Side-chain requirements of a nanobody directed at a MarR family regulator

The site examined here, on a MarR family transcriptional regulator from Bacteroidota, posed a problem of mixed chemistry. Its largely helical surface set leucines and an isoleucine among glutamates, aspartates, lysines and histidines. A binder had to cover nonpolar groups without stranding the neighbouring charges away from water.

Target sequence: MEEKNNYQECCMYFTANSLTRYINTMADNAFRPTGLAPSYGHLMMILIEEPGLTQNELSARMNVKASTMTRFLEKLIAQNYAERVQEGRSMHVYPTDSGKALHDPILKALSDLHKNYCDVLGKEVAEKMIADMAIANRKLGE

Starting nanobody: QVQLQESGGGLVQAGGSLRLSCAASGSSIEDKIVGWYRQAPGKQREFVAISLGLSTRYAGSVKGRFTISRDNAKNTVYLQMNSLEPEDTAVYYCNVLDDGEFYWGQGTQVTVSA

Backbone model:
Amino acid sequence: MEEKNNYQECCMYFTANSLTRYINTMADNAFRPTGLAPSYGHLMMILIEEPGLTQNELSARMNVKASTMTRFLEKLIAQNYAERVQEGRSMHVYPTDSGKALHDPILKALSDLHKNYCDVLGKEVAEKMIADMAIANRKLGE
Amino acid sequence: QVQLQESGGGLVQAGGSLRLSCAASGSSIEDKIVGWYRQAPGKQREFVAISLGLSTRYAGSVKGRFTISRDNAKNTVYLQMNSLEPEDTAVYYCNVLDDGEFYWGQGTQVTVSA
Repeated sequence: MEEKNNYQECCMYFTANSLTRYINTMADNAFRPTGLAPSYGHLMMILIEEPGLTQNELSARMNVKASTMTRFLEKLIAQNYAERVQEGRSMHVYPTDSGKALHDPILKALSDLHKNYCDVLGKEVAEKMIADMAIANRKLGE
Repeated sequence: QVQLQESGGGLVQAGGSLRLSCAASGSSIEDKIVGWYRQAPGKQREFVAISLGLSTRYAGSVKGRFTISRDNAKNTVYLQMNSLEPEDTAVYYCNVLDDGEFYWGQGTQVTVSA
């Protein structure tokens, strides 16, 4: 390696974006058996674990814009994995029985993803990176 | 090949606490997804808690009251249940995802009296 000043190795913006592209590829591969992209699998897990959240609450849980959450929910509803229920002035989102059946496949995908990046990075390195990135996300999102 | 045995259930008054244990044998639970589920009479088994990687996740109905943990040296998963309510009455099951397959224990009864 001849790049002492390689921005992909010394600039948080470029290193984070490069890492994100690699992790996204691994996640797409791990989630292929579910029939869902990883972000939809994440949303599905939230719906199963916390039924009846509003769309705003779901957007906060996933740290995505309201328009993005609308698109995600419309796709899950079209596939009969989720449903909206009017409860007073608010719409609340529940998983269907078909959506609940995705819990096991999604857990398997998450297990495979975890194994795959731990095999490459080593468990200790991977766990430290996750913990540090979680701290950074909290601080930068303040 | 993983065999799981739950214990620590029993009768407790509302507001009380119990700690469930799930002893694993046949394979290590380290680095595997482990979870707790429960089934009340006449209802479907429902998610309670899982430990996956560095994350723990909880059903909304138990969040803040229940804590999943593990002791890799004892190959055991725990569920600490605080501020118990009659609605928590169920048979509690642990599971582990090992080599692409879910393995389940036989369950332990928890009964919360008013």

Every structure was computed and every binding outcome inferred from those structures, with nothing measured. Numbering runs sequentially along each chain rather than following an antibody scheme. A script chose the replacements, always in the binder, and each variant was compared with the current lead, initially the starting nanobody.

Round 1. Once E30D and D31L were in the sequence, predicted affinity was essentially unchanged. In CDR1, the shorter D30 kept the salt bridge to target K123. L31 still lay against that lysine but gave up both its own salt bridge and an unfavourable proximity to target E127, changes that may have offset each other. The starting design remained the lead.

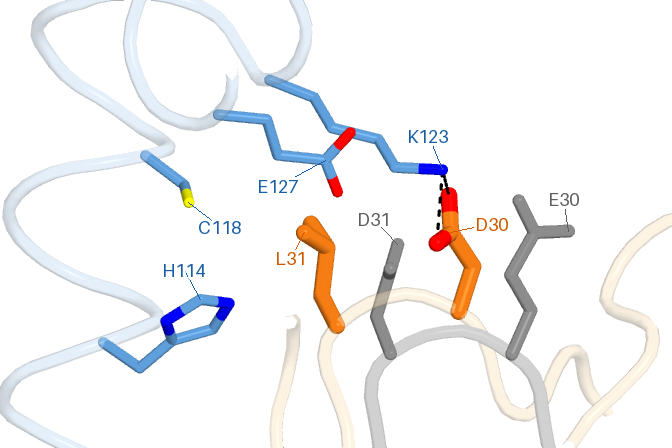
E30D and D31L near target K123 and E127, with old side chains in gray, new ones in orange and target residues in blue. Each close-up shows one of several predicted models, with close polar atoms joined by dashes; the text counts only contacts that most of the models share.

Round 2. Model output for R57K with F102W indicated severely impaired binding. In the lead, R57 of CDR2 formed a salt bridge with target E49, while F102 of CDR3 rested on target D104, L107 and K108. The variant could not be placed reliably, so neither the altered cation nor the larger ring could be singled out. Both were discarded.

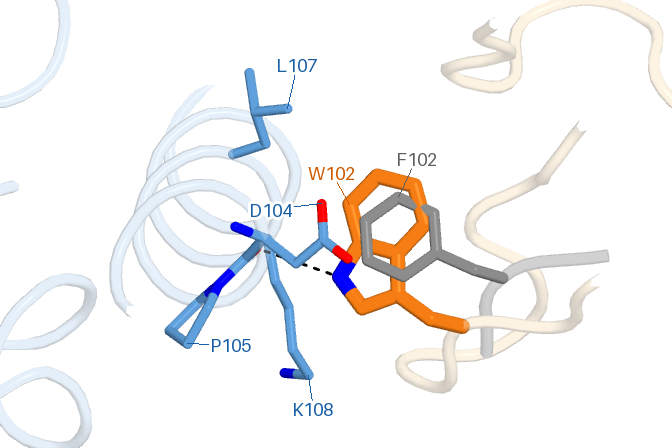
F102W beside target D104, P105, L107 and K108.

Round 3. For the G100D and F102N variant, modelled binding deteriorated sharply. D100 in CDR3 exchanged a backbone hydrogen bond to target K108 for a salt bridge, and N102 hydrogen-bonded to target D104. These polar contacts apparently could not make up for the lost ring and its cover of target L107. Neither replacement was kept.

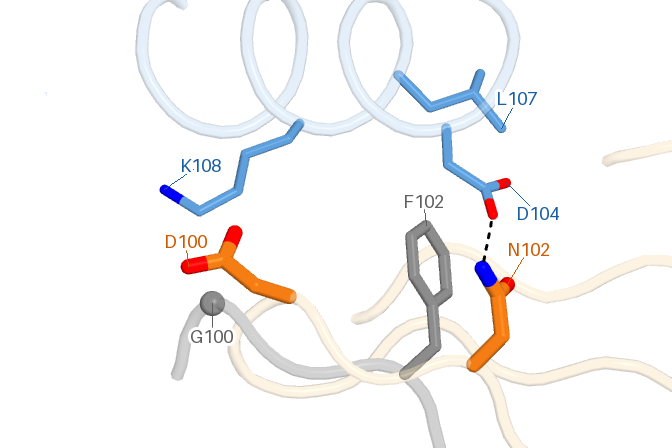
G100D and F102N with target D104, L107 and K108.

Round 4. Applied to this binder, D31W and G100Q were predicted to be beneficial. W31 lay against target E127, where aspartate had brought a like charge close, and Q100 added a hydrogen bond to the backbone of target K108. Binder L54 reached target A131, although both salt bridges to K123 were lost. Relieved repulsion, added packing or the new bond could each have helped. The variant became the current lead.

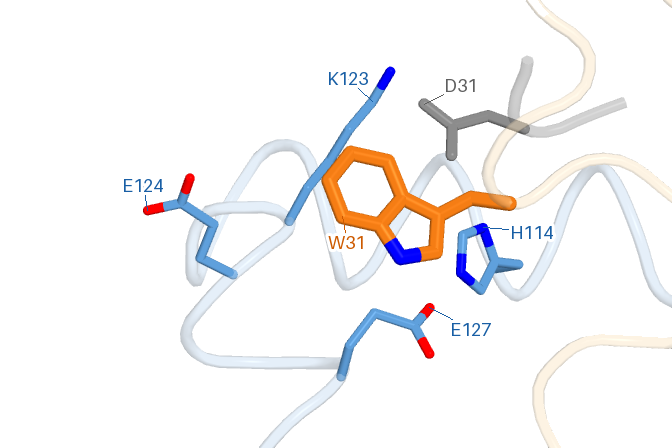
D31W among target H114, K123, E124 and E127.

Round 5. Under R57T and F102G, computed affinity fell steeply. Threonine could not reproduce the arginine's salt bridge to target E49, and glycine offered no side chain to cover target L107. With no dependable model of the complex, the two losses could not be weighed separately, and the lead stood.

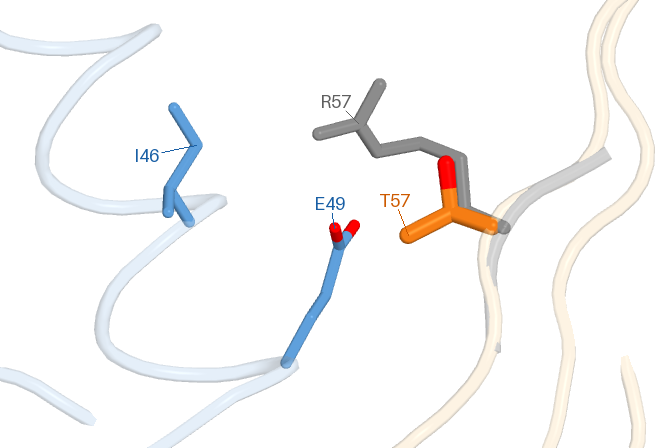
R57T near target I46 and E49, with the variant laid onto the earlier design's pose.

Round 6. After W31G and I33L, the binder was expected to hold the target more tightly than the current lead did. G31 only grazed target H114, and L33 in CDR1 kept the contact with target L107 but not that with S111. Binder E30 regained its salt bridge to K123, L52 met H114, and L54 moved from A131 to E127, while Y37 left H103 and L97 left L107. Removing the bulky indole may have let the loops settle differently, though neither replacement was tested alone. Both were carried forward.

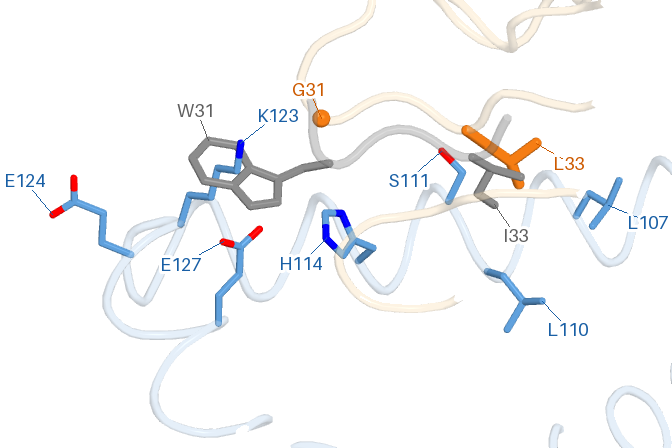
W31G and I33L along target L107, L110, S111, H114, K123 and E127.

Round 7. Once L33D and L97N were present, predicted affinity was far lower. Binder L33 had covered target L107, and L97 in CDR3 had lain along target K108. The variant yielded no trustworthy pose, plausibly because polar groups are costly to bury against hydrocarbon, including the stem of a lysine. The lead was retained.

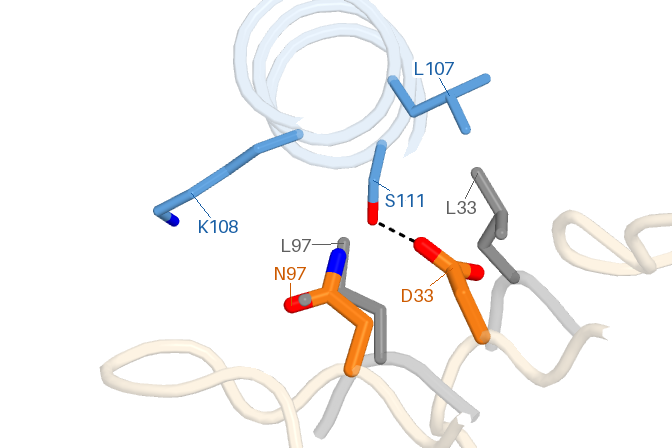
L33D and L97N facing target L107, K108 and S111.

Round 8. Model output for Y58V with F102Y pointed to impaired binding. Y58 in CDR2 had only brushed target E49, and valine made no consistent contact. Y102 still met target D104 and K108 but no longer L107, suggesting that the added hydroxyl shifted the ring, although Y58V may also have contributed. Neither was adopted.

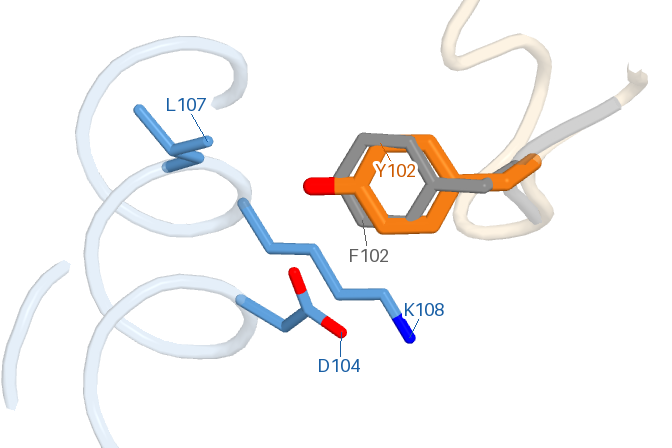
F102Y against target D104, L107 and K108.

Round 9. For the L52S variant, predicted binding deteriorated greatly. The CDR2 leucine had packed against target L110 and H114, whereas serine made no lasting contact, and the salt bridge from binder E30 to K123 also disappeared. This single replacement gave direct evidence that position 52 mattered, most likely for its nonpolar bulk. Leucine stayed.

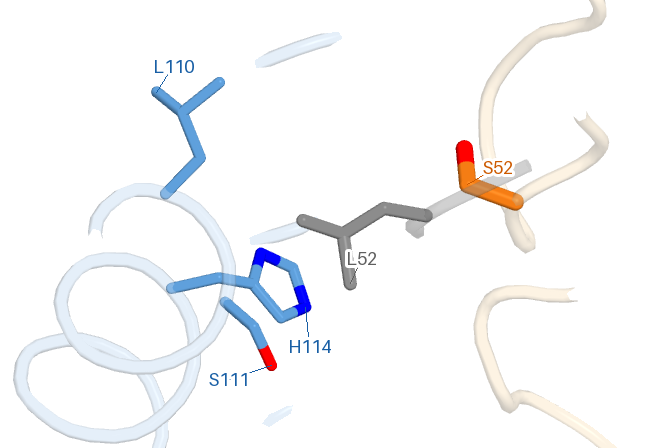
L52S opposite target L110, S111 and H114.

Round 10. Applied together, G53F and Q100G were predicted to be detrimental. F53 in CDR2 covered target L110, S111 and H114, but binder L52 lost its contacts there and E30 its salt bridge, so the ring seemed to displace existing packing. G100 gave up glutamine's hydrogen bonds to target K108 and D112. Binder Y37 returned to H103, yet the pair was rejected.

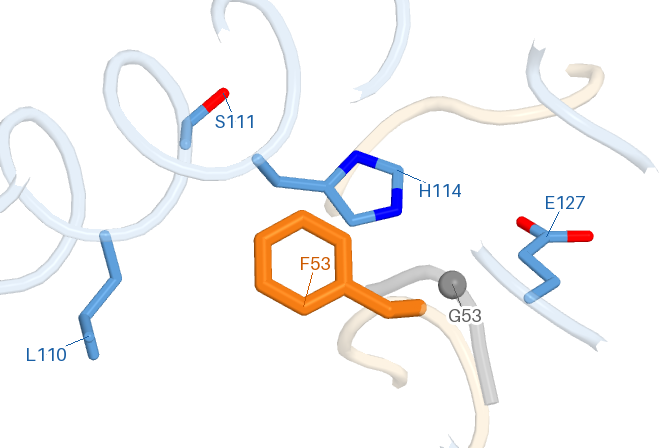
G53F beside target L110, S111, H114 and E127.

Round 11. Under Q100G alone, computed affinity held roughly steady. The hydrogen bond to target D112 vanished, while the backbone bond to K108 survived. The glutamine side chain therefore appeared dispensable, making G53F the likelier cause of the preceding decline. The lead kept Q100.

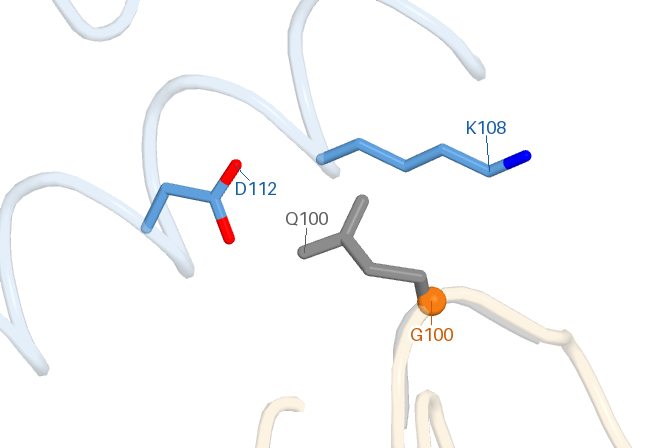
Q100G near target K108 and D112.

Round 12. After L52V and F102M, the binder was predicted to grip far more loosely than the current lead. Valine shortened the side chain that had reached target L110 and H114, and methionine replaced the flat ring over target L107. No reliable complex emerged to show which change mattered more, and both were dropped.

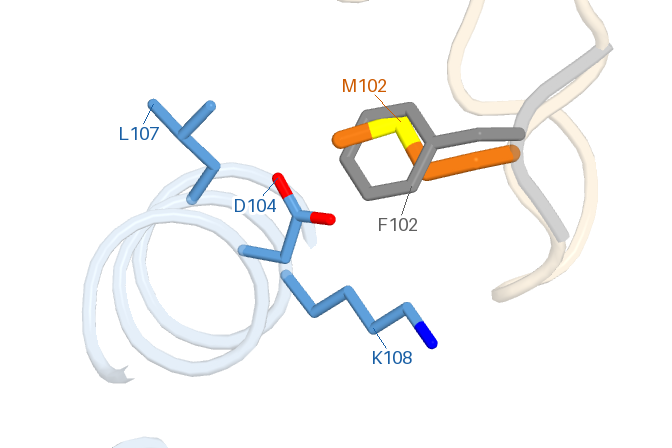
F102M with target D104, L107 and K108.

Round 13. With S55L in the sequence, predicted affinity was higher. Neither serine nor leucine at this CDR2 position touched the target consistently, so direct contacts did not explain the gain. Elsewhere, binder Y37 met target H103 and I50 met L107, perhaps reflecting an indirect adjustment of the loop. This variant became the current lead.

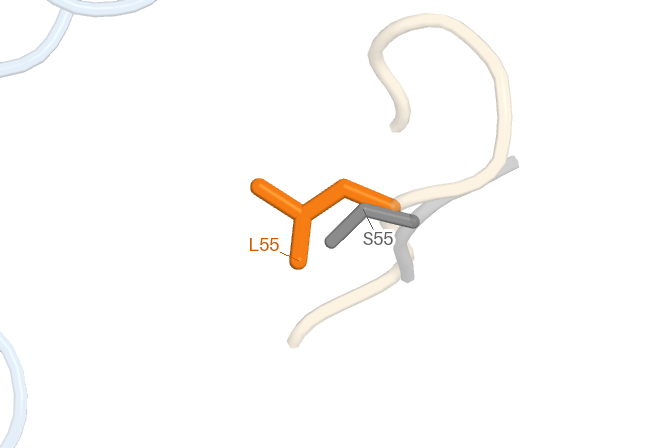
S55L, with no target residue close enough to be drawn.

Round 14. Model output for Q100R showed practically unaltered binding. Arginine kept the backbone bond to target K108 and turned the hydrogen bond with D112 into a salt bridge. The charge pair may have gained little because water competed for both partners. Glutamine was retained.

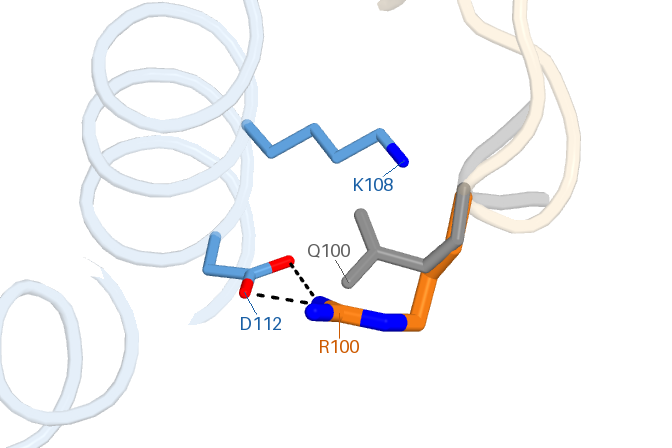
Q100R alongside target K108 and D112.

Round 15. For the L33F and F102I variant, modelled binding worsened. F33 spread across target L107, L110 and S111, binder L97 reached L107, and Y37 hydrogen-bonded to H103. However, binder L52 lost L110 and S111, and I102 did not reach L107. Crowding of L52, loss of the ring at 102, or both could have been responsible. The lead was unchanged.

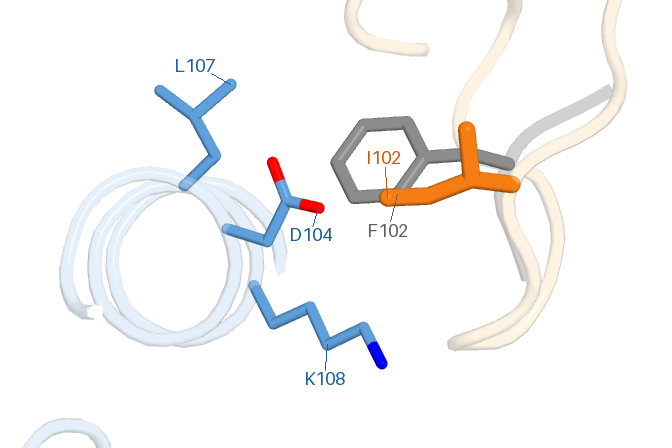
F102I next to target D104, L107 and K108.

Round 16. Applied to the lead, E30D and F102M were predicted to weaken binding. D30 preserved the salt bridge to target K123, whereas M102 merely skimmed D104 and K108 and left L107. Since E30D had belonged to a neutral pair in round 1, methionine was the more probable cause. Neither was taken up.

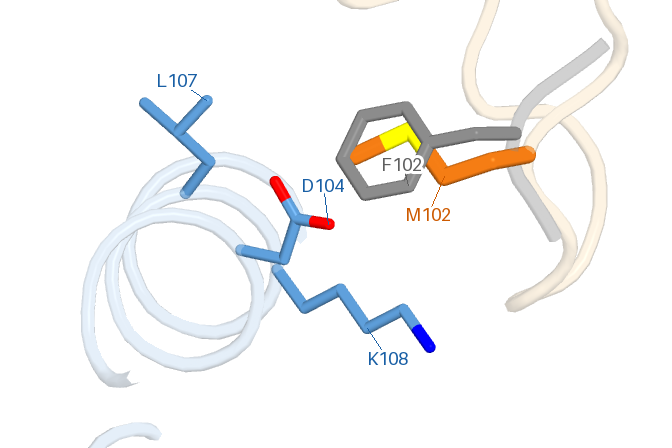
F102M in relation to target D104, L107 and K108.

Round 17. Under G31L and L52I, expected affinity stayed about level. L31 packed against target H114, C118 and K123, while I52 kept H114 but lost L110 and S111. Either isoleucine was an adequate substitute or the new packing compensated for it. The lead was not replaced.

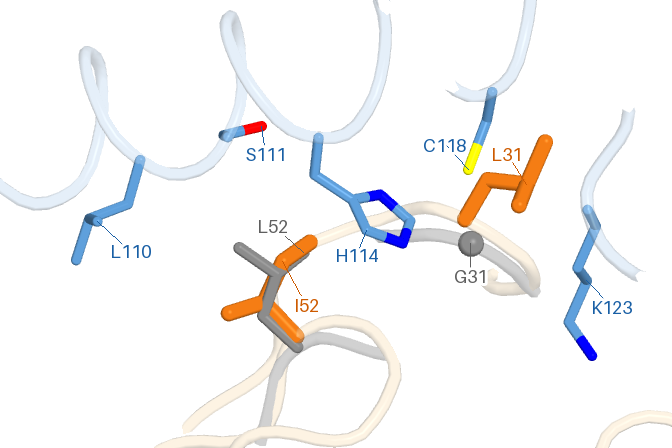
G31L and L52I with target L110, S111, H114, C118 and K123.

The best design overall was that of round 13, which differed from the start by D31G, I33L, S55L and G100Q. Its interface was modelled with confidence, and it was predicted to bind far better than the starting nanobody.

Final sequence: QVQLQESGGGLVQAGGSLRLSCAASGSSIEGKLVGWYRQAPGKQREFVAISLGLLTRYAGSVKGRFTISRDNAKNTVYLQMNSLEPEDTAVYYCNVLDDQEFYWGQGTQVTVSA

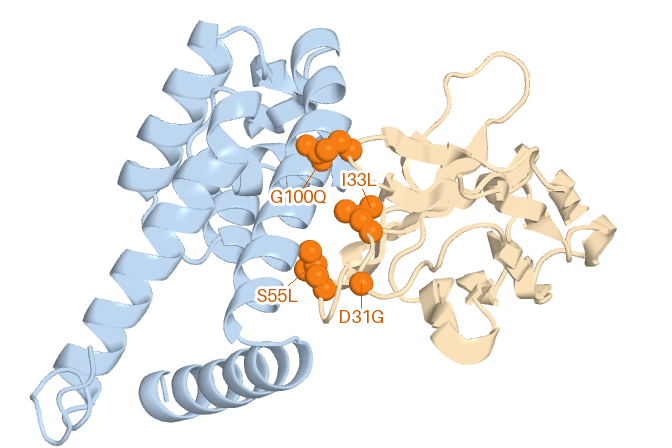
The whole final complex, with the target in pale blue, the binder in pale orange and the side chains that differ from the start as orange spheres.

Taken together, the predictions favoured a nonpolar centre, with binder L33, I50 and F102 on target L107, L52 on L110 and H114, and L97 along K108. Position 52 appeared to need an aliphatic side chain of about leucine's size. Phenylalanine was preferred at 102, where every substitute accompanied a decline, although always alongside a second replacement. Around this centre, the favoured design paired an acid at 30 with target K123 and R57 with E49, contacts whose individual worth was not isolated. Framework Y37, F47 and G60 met target H103 or E49, and L54 met E127 and I130.

The models also favoured leucine over serine at 55 and uncharged residues at 31, while position 100 accepted glycine, glutamine or arginine, each with a backbone bond to target K108. They argued against small or polar residues in the nonpolar centre, against rings at 33 or 53 that might displace L52, and against trading the ring at 102 for extra polar contacts.